# Designing a nanobody against EvpL

The target is the type VI secretion system protein EvpL from Edwardsiella.

Target sequence: MTAPGGCSKVYWAMMKNKAIWSAIGCLLLSLSGCTSDAAKQQARSSVSWRYGSQAILVNAQTAPDLNSYDGESHSLVLAVVQTRSPDAFYQLIQTPELAGLVLQGGRPPDGILQVSRYALEPGHAFRLVLDRLQEARQVGFIAAFYGLPLTQTSRLFDIPVSVTRSGILFPDWQAAPSPLALDLKLGNSGIGEAESHPLERIPAAPDPASAPTAATPIRLSDSGEP

Starting nanobody, numbered sequentially along the chain: QVQLVESGGGLVQVGGSLRLSCVVSGSTFAVAAIGWYRQAPGKRREMVADIMLDILINYAGSVKGRFTISRDNAKKTSYLQMNNVKPEDTGVYYCRLISGDSYWGQGTQVTVSS

All structures and substitution effects described here come from computational prediction, and none has been measured.

## CDR2 and its neighbouring loops

Step 1. What happens when the binder's CDR2 receives p.Leu56Phe and p.Asn58Ile?

Prediction: the pair is strongly deleterious. Originally, Leu56 rests against target Ser75, Leu76 and Val77, while Asn58 grazes target His74. The variant cannot be placed reliably, so its contacts offer no explanation. The starting design remains the template, the best design so far.

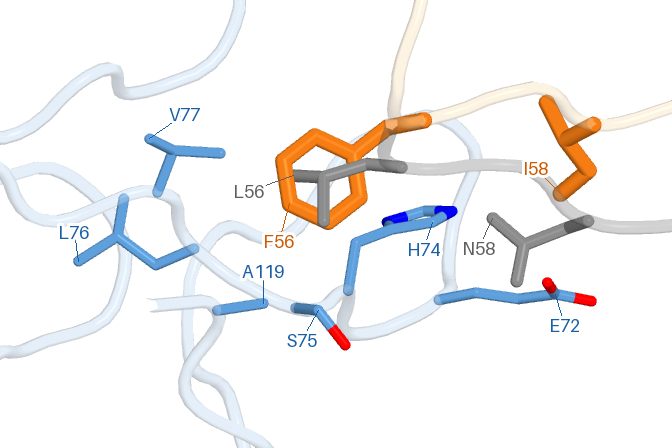
Binder p.Leu56Phe and p.Asn58Ile near target His74, Ser75, Leu76 and Val77, with old side chains gray, new ones orange and target residues blue. Here and below, any dashes link polar atoms that lie close in one sampled model; only those that persist from model to model count as bonds in the text.

Step 2. How about one substitution in each CDR: p.Ala33Val, p.Asp54Ser and p.Gly100Met?

Prediction: the trio outperforms the template in silico, and all three carry forward. Binder Val33 gains contact with target Tyr69, and Met100 brushes target Gly147 and Leu148. Binder position 54 trades a salt bridge with target Arg117 for a hydrogen bond to Gln104. That salt bridge appears dispensable, though no single substitution can take the credit.

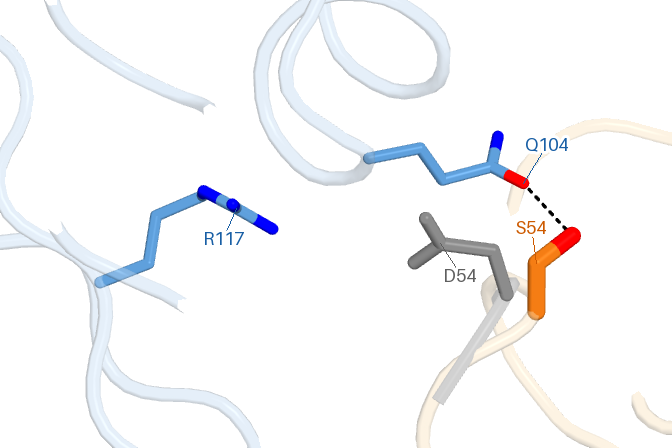
Binder p.Asp54Ser beside target Gln104 and Arg117.

Step 3. What does p.Arg96Leu do in CDR3?

Prediction: the effect is strongly negative, so Arg96 stays. This binder arginine forms a salt bridge with target Asp70, and with leucine no dependable binding arrangement emerges. A hydrocarbon side chain cannot pair with a carboxylate, which suggests that the charge pair anchors the complex.

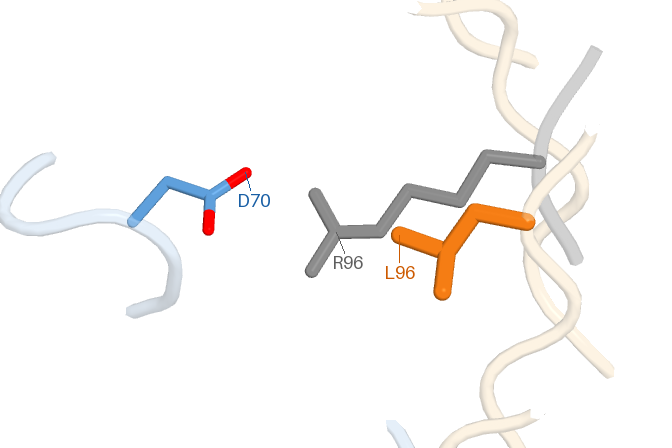
Binder p.Arg96Leu beside target Asp70.

Step 4. How does CDR2 respond to p.Leu53Ile with p.Ser54Pro?

Prediction: the variant greatly underperforms and is dropped. Binder Leu53 nestles among target Val77, Leu103 and Gln104, and Ser54 hydrogen-bonds to Gln104. Isoleucine branches nearer the backbone, while proline removes the hydroxyl and constrains the loop. Either might disturb the fit, but the variant's placement is too uncertain to tell.

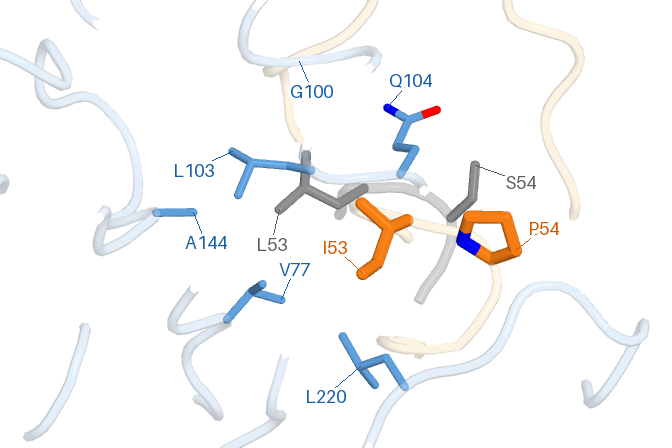
Binder p.Leu53Ile and p.Ser54Pro near target Val77, Leu103 and Gln104.

Step 5. What follows from combining p.Ala30Met, p.Ile55Leu and p.Leu56Phe?

Prediction: the combination is expected to reduce affinity, and the template stands. Binder Met30 leans on target Glu97 and Gly100, which alanine only skimmed. Phe56 keeps leucine's partners and adds target Ala119, but Leu55 loosens isoleucine's hold on target Leu220. Touching more surface need not mean fitting better.

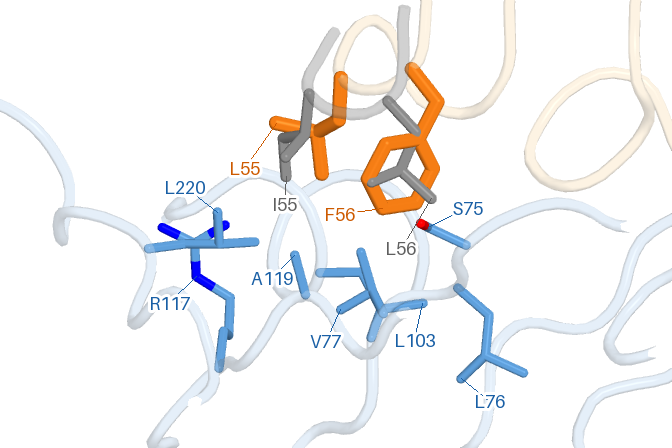
Binder p.Leu56Phe and p.Ile55Leu near target Ser75, Val77, Ala119 and Leu220.

## CDR1 and the surfaces around it

Step 6. Where do p.Val33Tyr and p.Met52Leu take the design?

Prediction: they are strongly deleterious, and neither is kept. Binder Tyr33 retains valine's contact with target Tyr69, meets Tyr146 and hydrogen-bonds to Asn67. However, Leu52 only grazes target Ala144, whereas methionine lay against both Ala144 and Tyr146, and binder Ile98 loses Tyr69. Lost reach at 52 or crowding at 33 could be responsible.

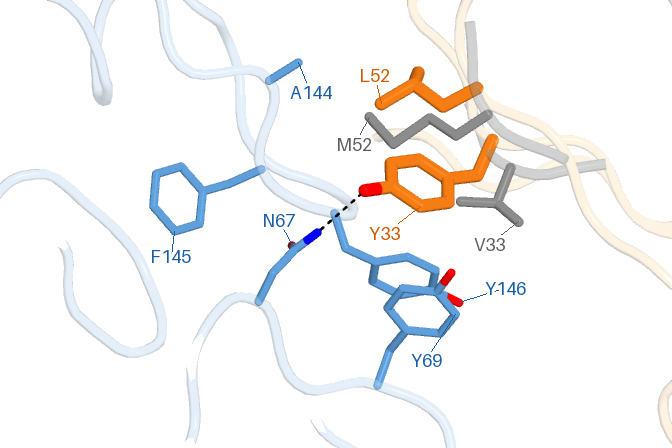
Binder p.Val33Tyr and p.Met52Leu near target Asn67, Tyr69, Ala144 and Tyr146.

Step 7. What about p.Val31Pro in CDR1 with p.Ser99Phe in CDR3?

Prediction: the effect is positive, and both join the template. Where Val31 made only glancing contacts, Pro31 sits against target helix residues Pro96 and Gly100. The backbones of binder Phe29 and Ala30 gain hydrogen bonds to target Glu97, although binder Val33 and Asp50 lose their packing against Tyr69. Phe99, like serine, touches the target lightly. Proline may hold CDR1 in a suitable shape, but its contribution is not isolated.

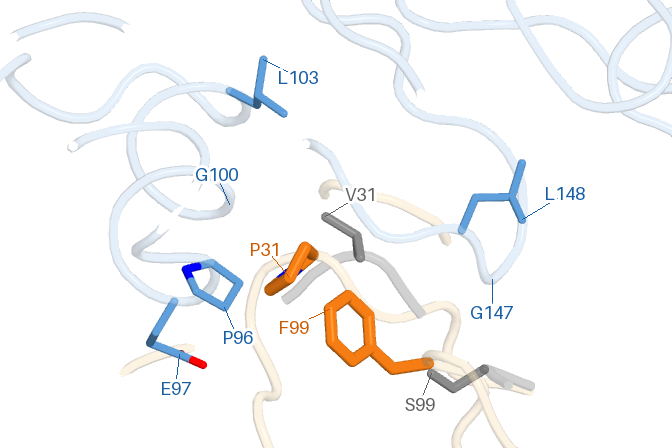
Binder p.Val31Pro and p.Ser99Phe near target Pro96, Glu97, Gly100 and Gly147.

Step 8. How do p.Ala30Val and p.Phe99His fare?

Prediction: they underperform by a wide margin and are discarded. Binder Val30 keeps alanine's contacts with target Glu97, Gly100 and Leu101 but loses the backbone hydrogen bond to Gln104. His99 gives up a faint contact with target Pro96, and framework Asn73 no longer rests on target Leu101. A branched residue may fit poorly so close to the helix, though histidine could also contribute.

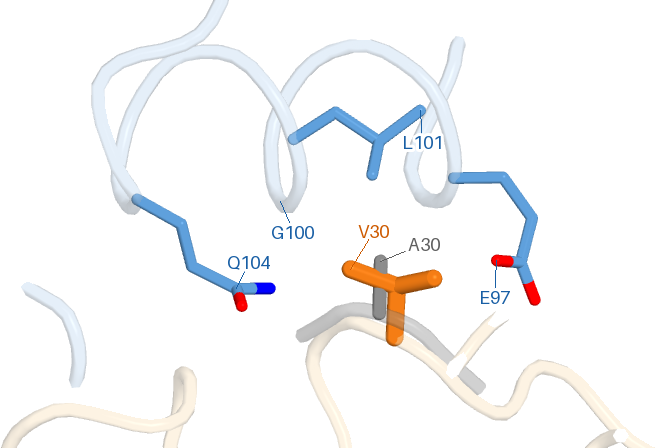
Binder p.Ala30Val beside target Glu97, Gly100, Leu101 and Gln104.

Step 9. What does p.Phe29Asp do by itself?

Prediction: it is expected to reduce affinity sharply, so Phe29 remains. Phenylalanine's backbone hydrogen-bonds to target Glu97, whereas aspartate contacts Pro96 and brings a negative charge close to that glutamate. The binder shifts, and its Ala30 also loses Glu97. Repulsion between the carboxylates is a plausible cause.

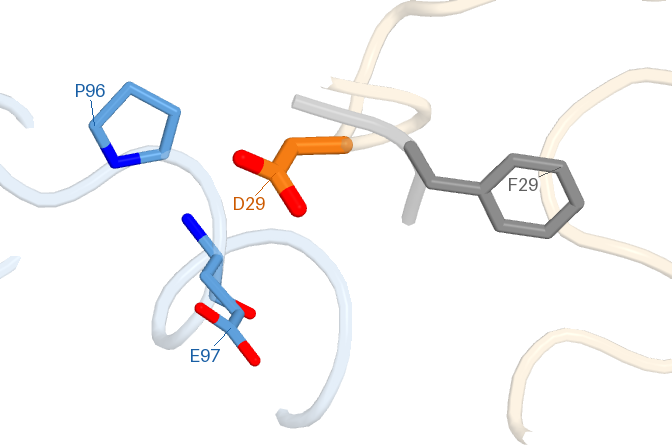
Binder p.Phe29Asp beside target Pro96 and Glu97.

## CDR3 and the helix-facing residues

Step 10. What comes of exchanging isomers with p.Ile98Leu?

Prediction: the substitution is neutral, and the template keeps Ile98. Isoleucine here skims target Tyr146 and Gly147, while leucine settles against Tyr69 and Tyr146. The closer contact brings no clear benefit, suggesting some tolerance at this position.

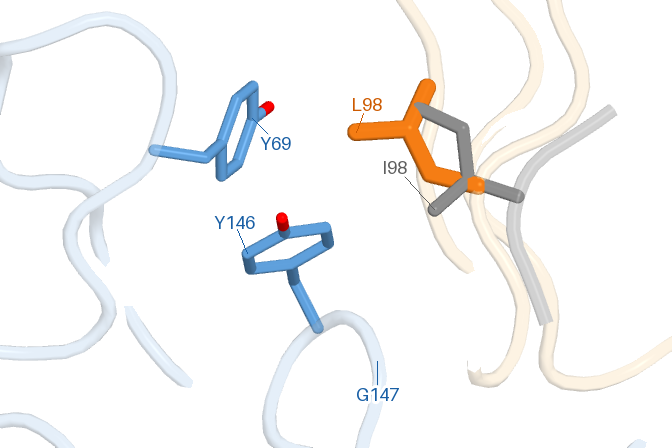
Binder p.Ile98Leu near target Tyr69, Tyr146 and Gly147.

Step 11. What if p.Ala30Leu accompanies p.Leu53His?

Prediction: the effect is large and negative, leaving the template unchanged. Binder Leu30 touches target Gln104 but lacks alanine's backbone hydrogen bonds. His53 keeps target Val77, exchanging Leu103 and Gln104 for Leu220. The binder moves, and its Thr28 and Pro31 leave target Pro96. Added bulk at 30 or polarity at 53 may displace it from the helix.

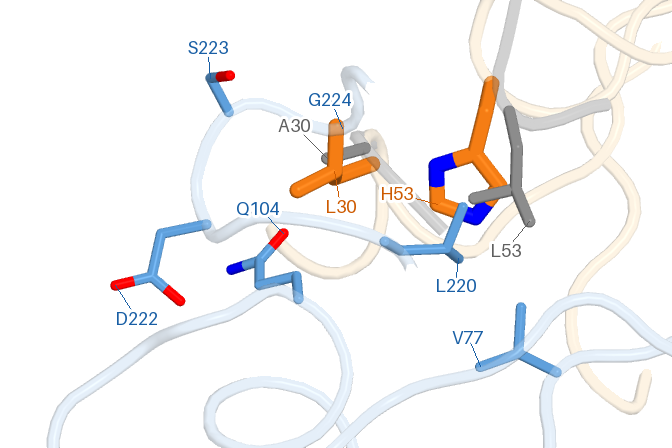
Binder p.Ala30Leu and p.Leu53His near target Val77, Gln104 and Leu220, with the old binder superimposed on the new pose.

Step 12. How does p.Phe99Trp affect the design?

Prediction: it is expected to enhance affinity, and Trp99 enters the template. Phenylalanine only brushed target Pro96 and Gly147, but tryptophan lies against Pro96, Leu148 and Pro149. The gain belongs to this lone substitution, probably because the larger ring spans the nonpolar surface between the target's helix and loop.

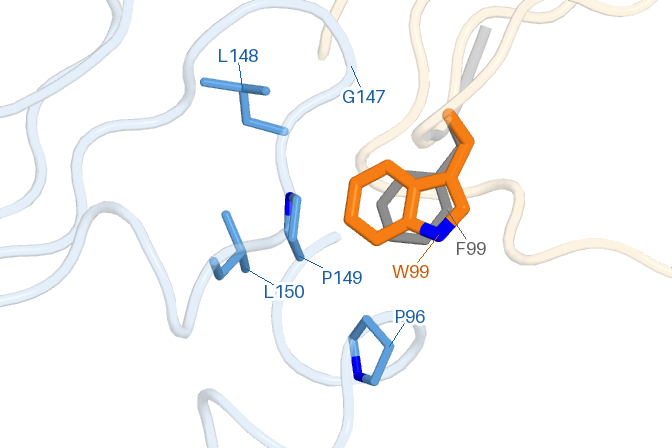
Binder p.Phe99Trp among target Pro96, Gly147, Leu148 and Pro149.

Step 13. What results from p.Ala30Thr, p.Leu53His and p.Trp99Leu together?

Prediction: the set is highly deleterious and is not retained. In the template, binder Ala30, Leu53 and Trp99 all contact the target's helical stretch from Pro96 to Gln104. The variant has no trustworthy placement, so blame cannot be divided among branching at 30, polarity at 53 and the missing ring at 99.

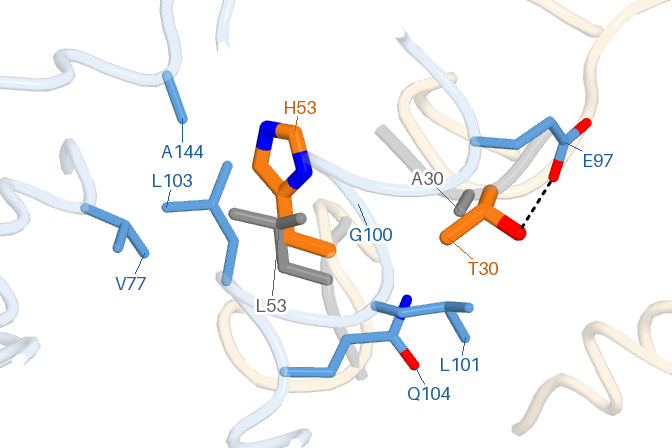
Binder p.Leu53His and p.Ala30Thr near target Val77, Glu97, Leu103 and Gln104.

## CDR2 along the target's loops and strands

Step 14. What is the effect of p.Asp50Leu, p.Ser54Gly and p.Ile98Thr?

Prediction: together they are neutral, and the template holds. Binder position 50 exchanges a light touch on target Tyr146 for firmer contact with Tyr69. Thr98 keeps isoleucine's contact with Tyr69 and adds a hydrogen bond to it, while Gly54 loses serine's bond to target Gln104. Gains and losses may cancel, or each may matter little.

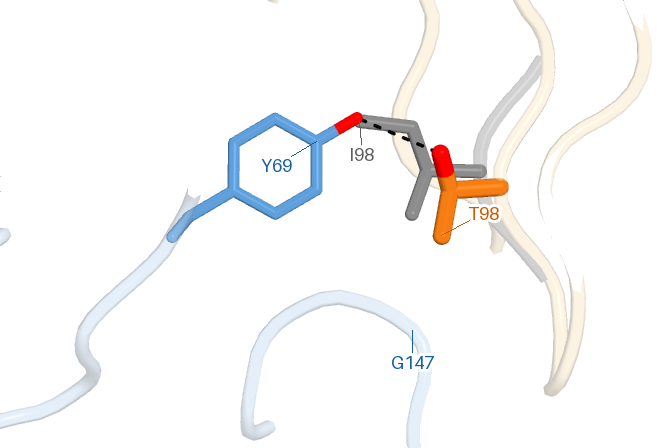
Binder p.Ile98Thr beside target Tyr69 and Gly147.

Step 15. How does the binder do with p.Ile55Leu and p.Leu56Arg?

Prediction: it underperforms in silico, and neither substitution carries forward. Binder Ile55 contacted target Val77 and Leu220, and Leu56 covered Ser75 through Val77. The variant docks differently, with Leu55 lacking a steady partner and Arg56 against target Pro122. Charge may suit this largely nonpolar patch poorly, but Leu55, also present in step 5, could share the blame.

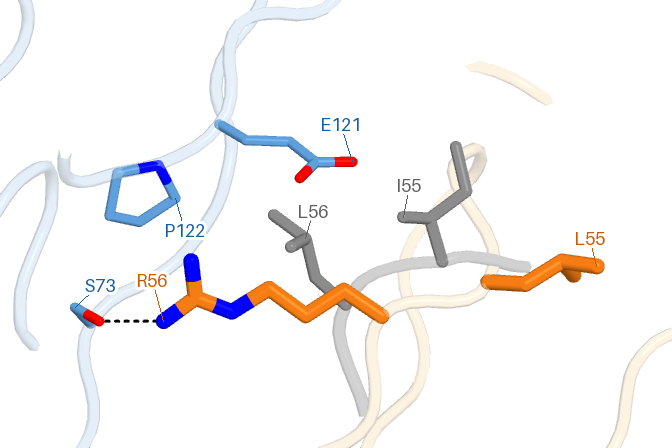
Binder p.Leu56Arg and p.Ile55Leu near target Ser73, Glu121 and Pro122, with the old binder superimposed on the new pose.

## The whole interface

The best design comes from step 12 and carries p.Val31Pro, p.Ala33Val, p.Asp54Ser, p.Ser99Trp and p.Gly100Met. It far outperforms the starting nanobody in silico, with a confidently predicted interface.

Final sequence: QVQLVESGGGLVQVGGSLRLSCVVSGSTFAPAVIGWYRQAPGKRREMVADIMLSILINYAGSVKGRFTISRDNAKKTSYLQMNNVKPEDTGVYYCRLIWMDSYWGQGTQVTVSS

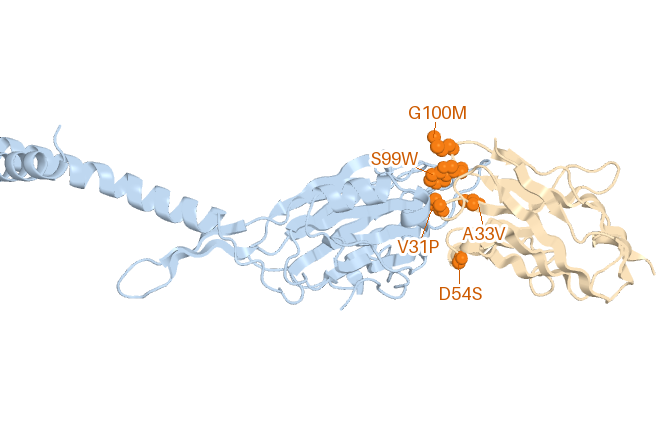
The final complex, with the target pale blue, the binder pale orange and side chains that differ from the start as orange spheres.

What does EvpL want from a binder? Single substitutions give the clearest lessons. The predictions favor a positive Arg96 opposite target Asp70, a large aromatic Trp99 against target Pro96, Leu148 and Pro149, and no negative charge at binder position 29, beside target Glu97.

Combined substitutions and modelled contacts support the rest more tentatively. Along the target helix, the predictions favor a small Ala30 and a rigid Pro31, with binder Ser54 and Asn73 hydrogen-bonding to target Gln104. Hydrophobic binder residues cover the adjoining surface: Val33 and Met52 at Tyr146, Leu53, Ile55 and Leu56 around Val77, and Met100 at Pro149. Binder position 98 appears more forgiving. The predictions favor avoiding bulk at 30, charged or polar replacements for the CDR2 leucines, and even seemingly conservative exchanges at 52, 53 and 55.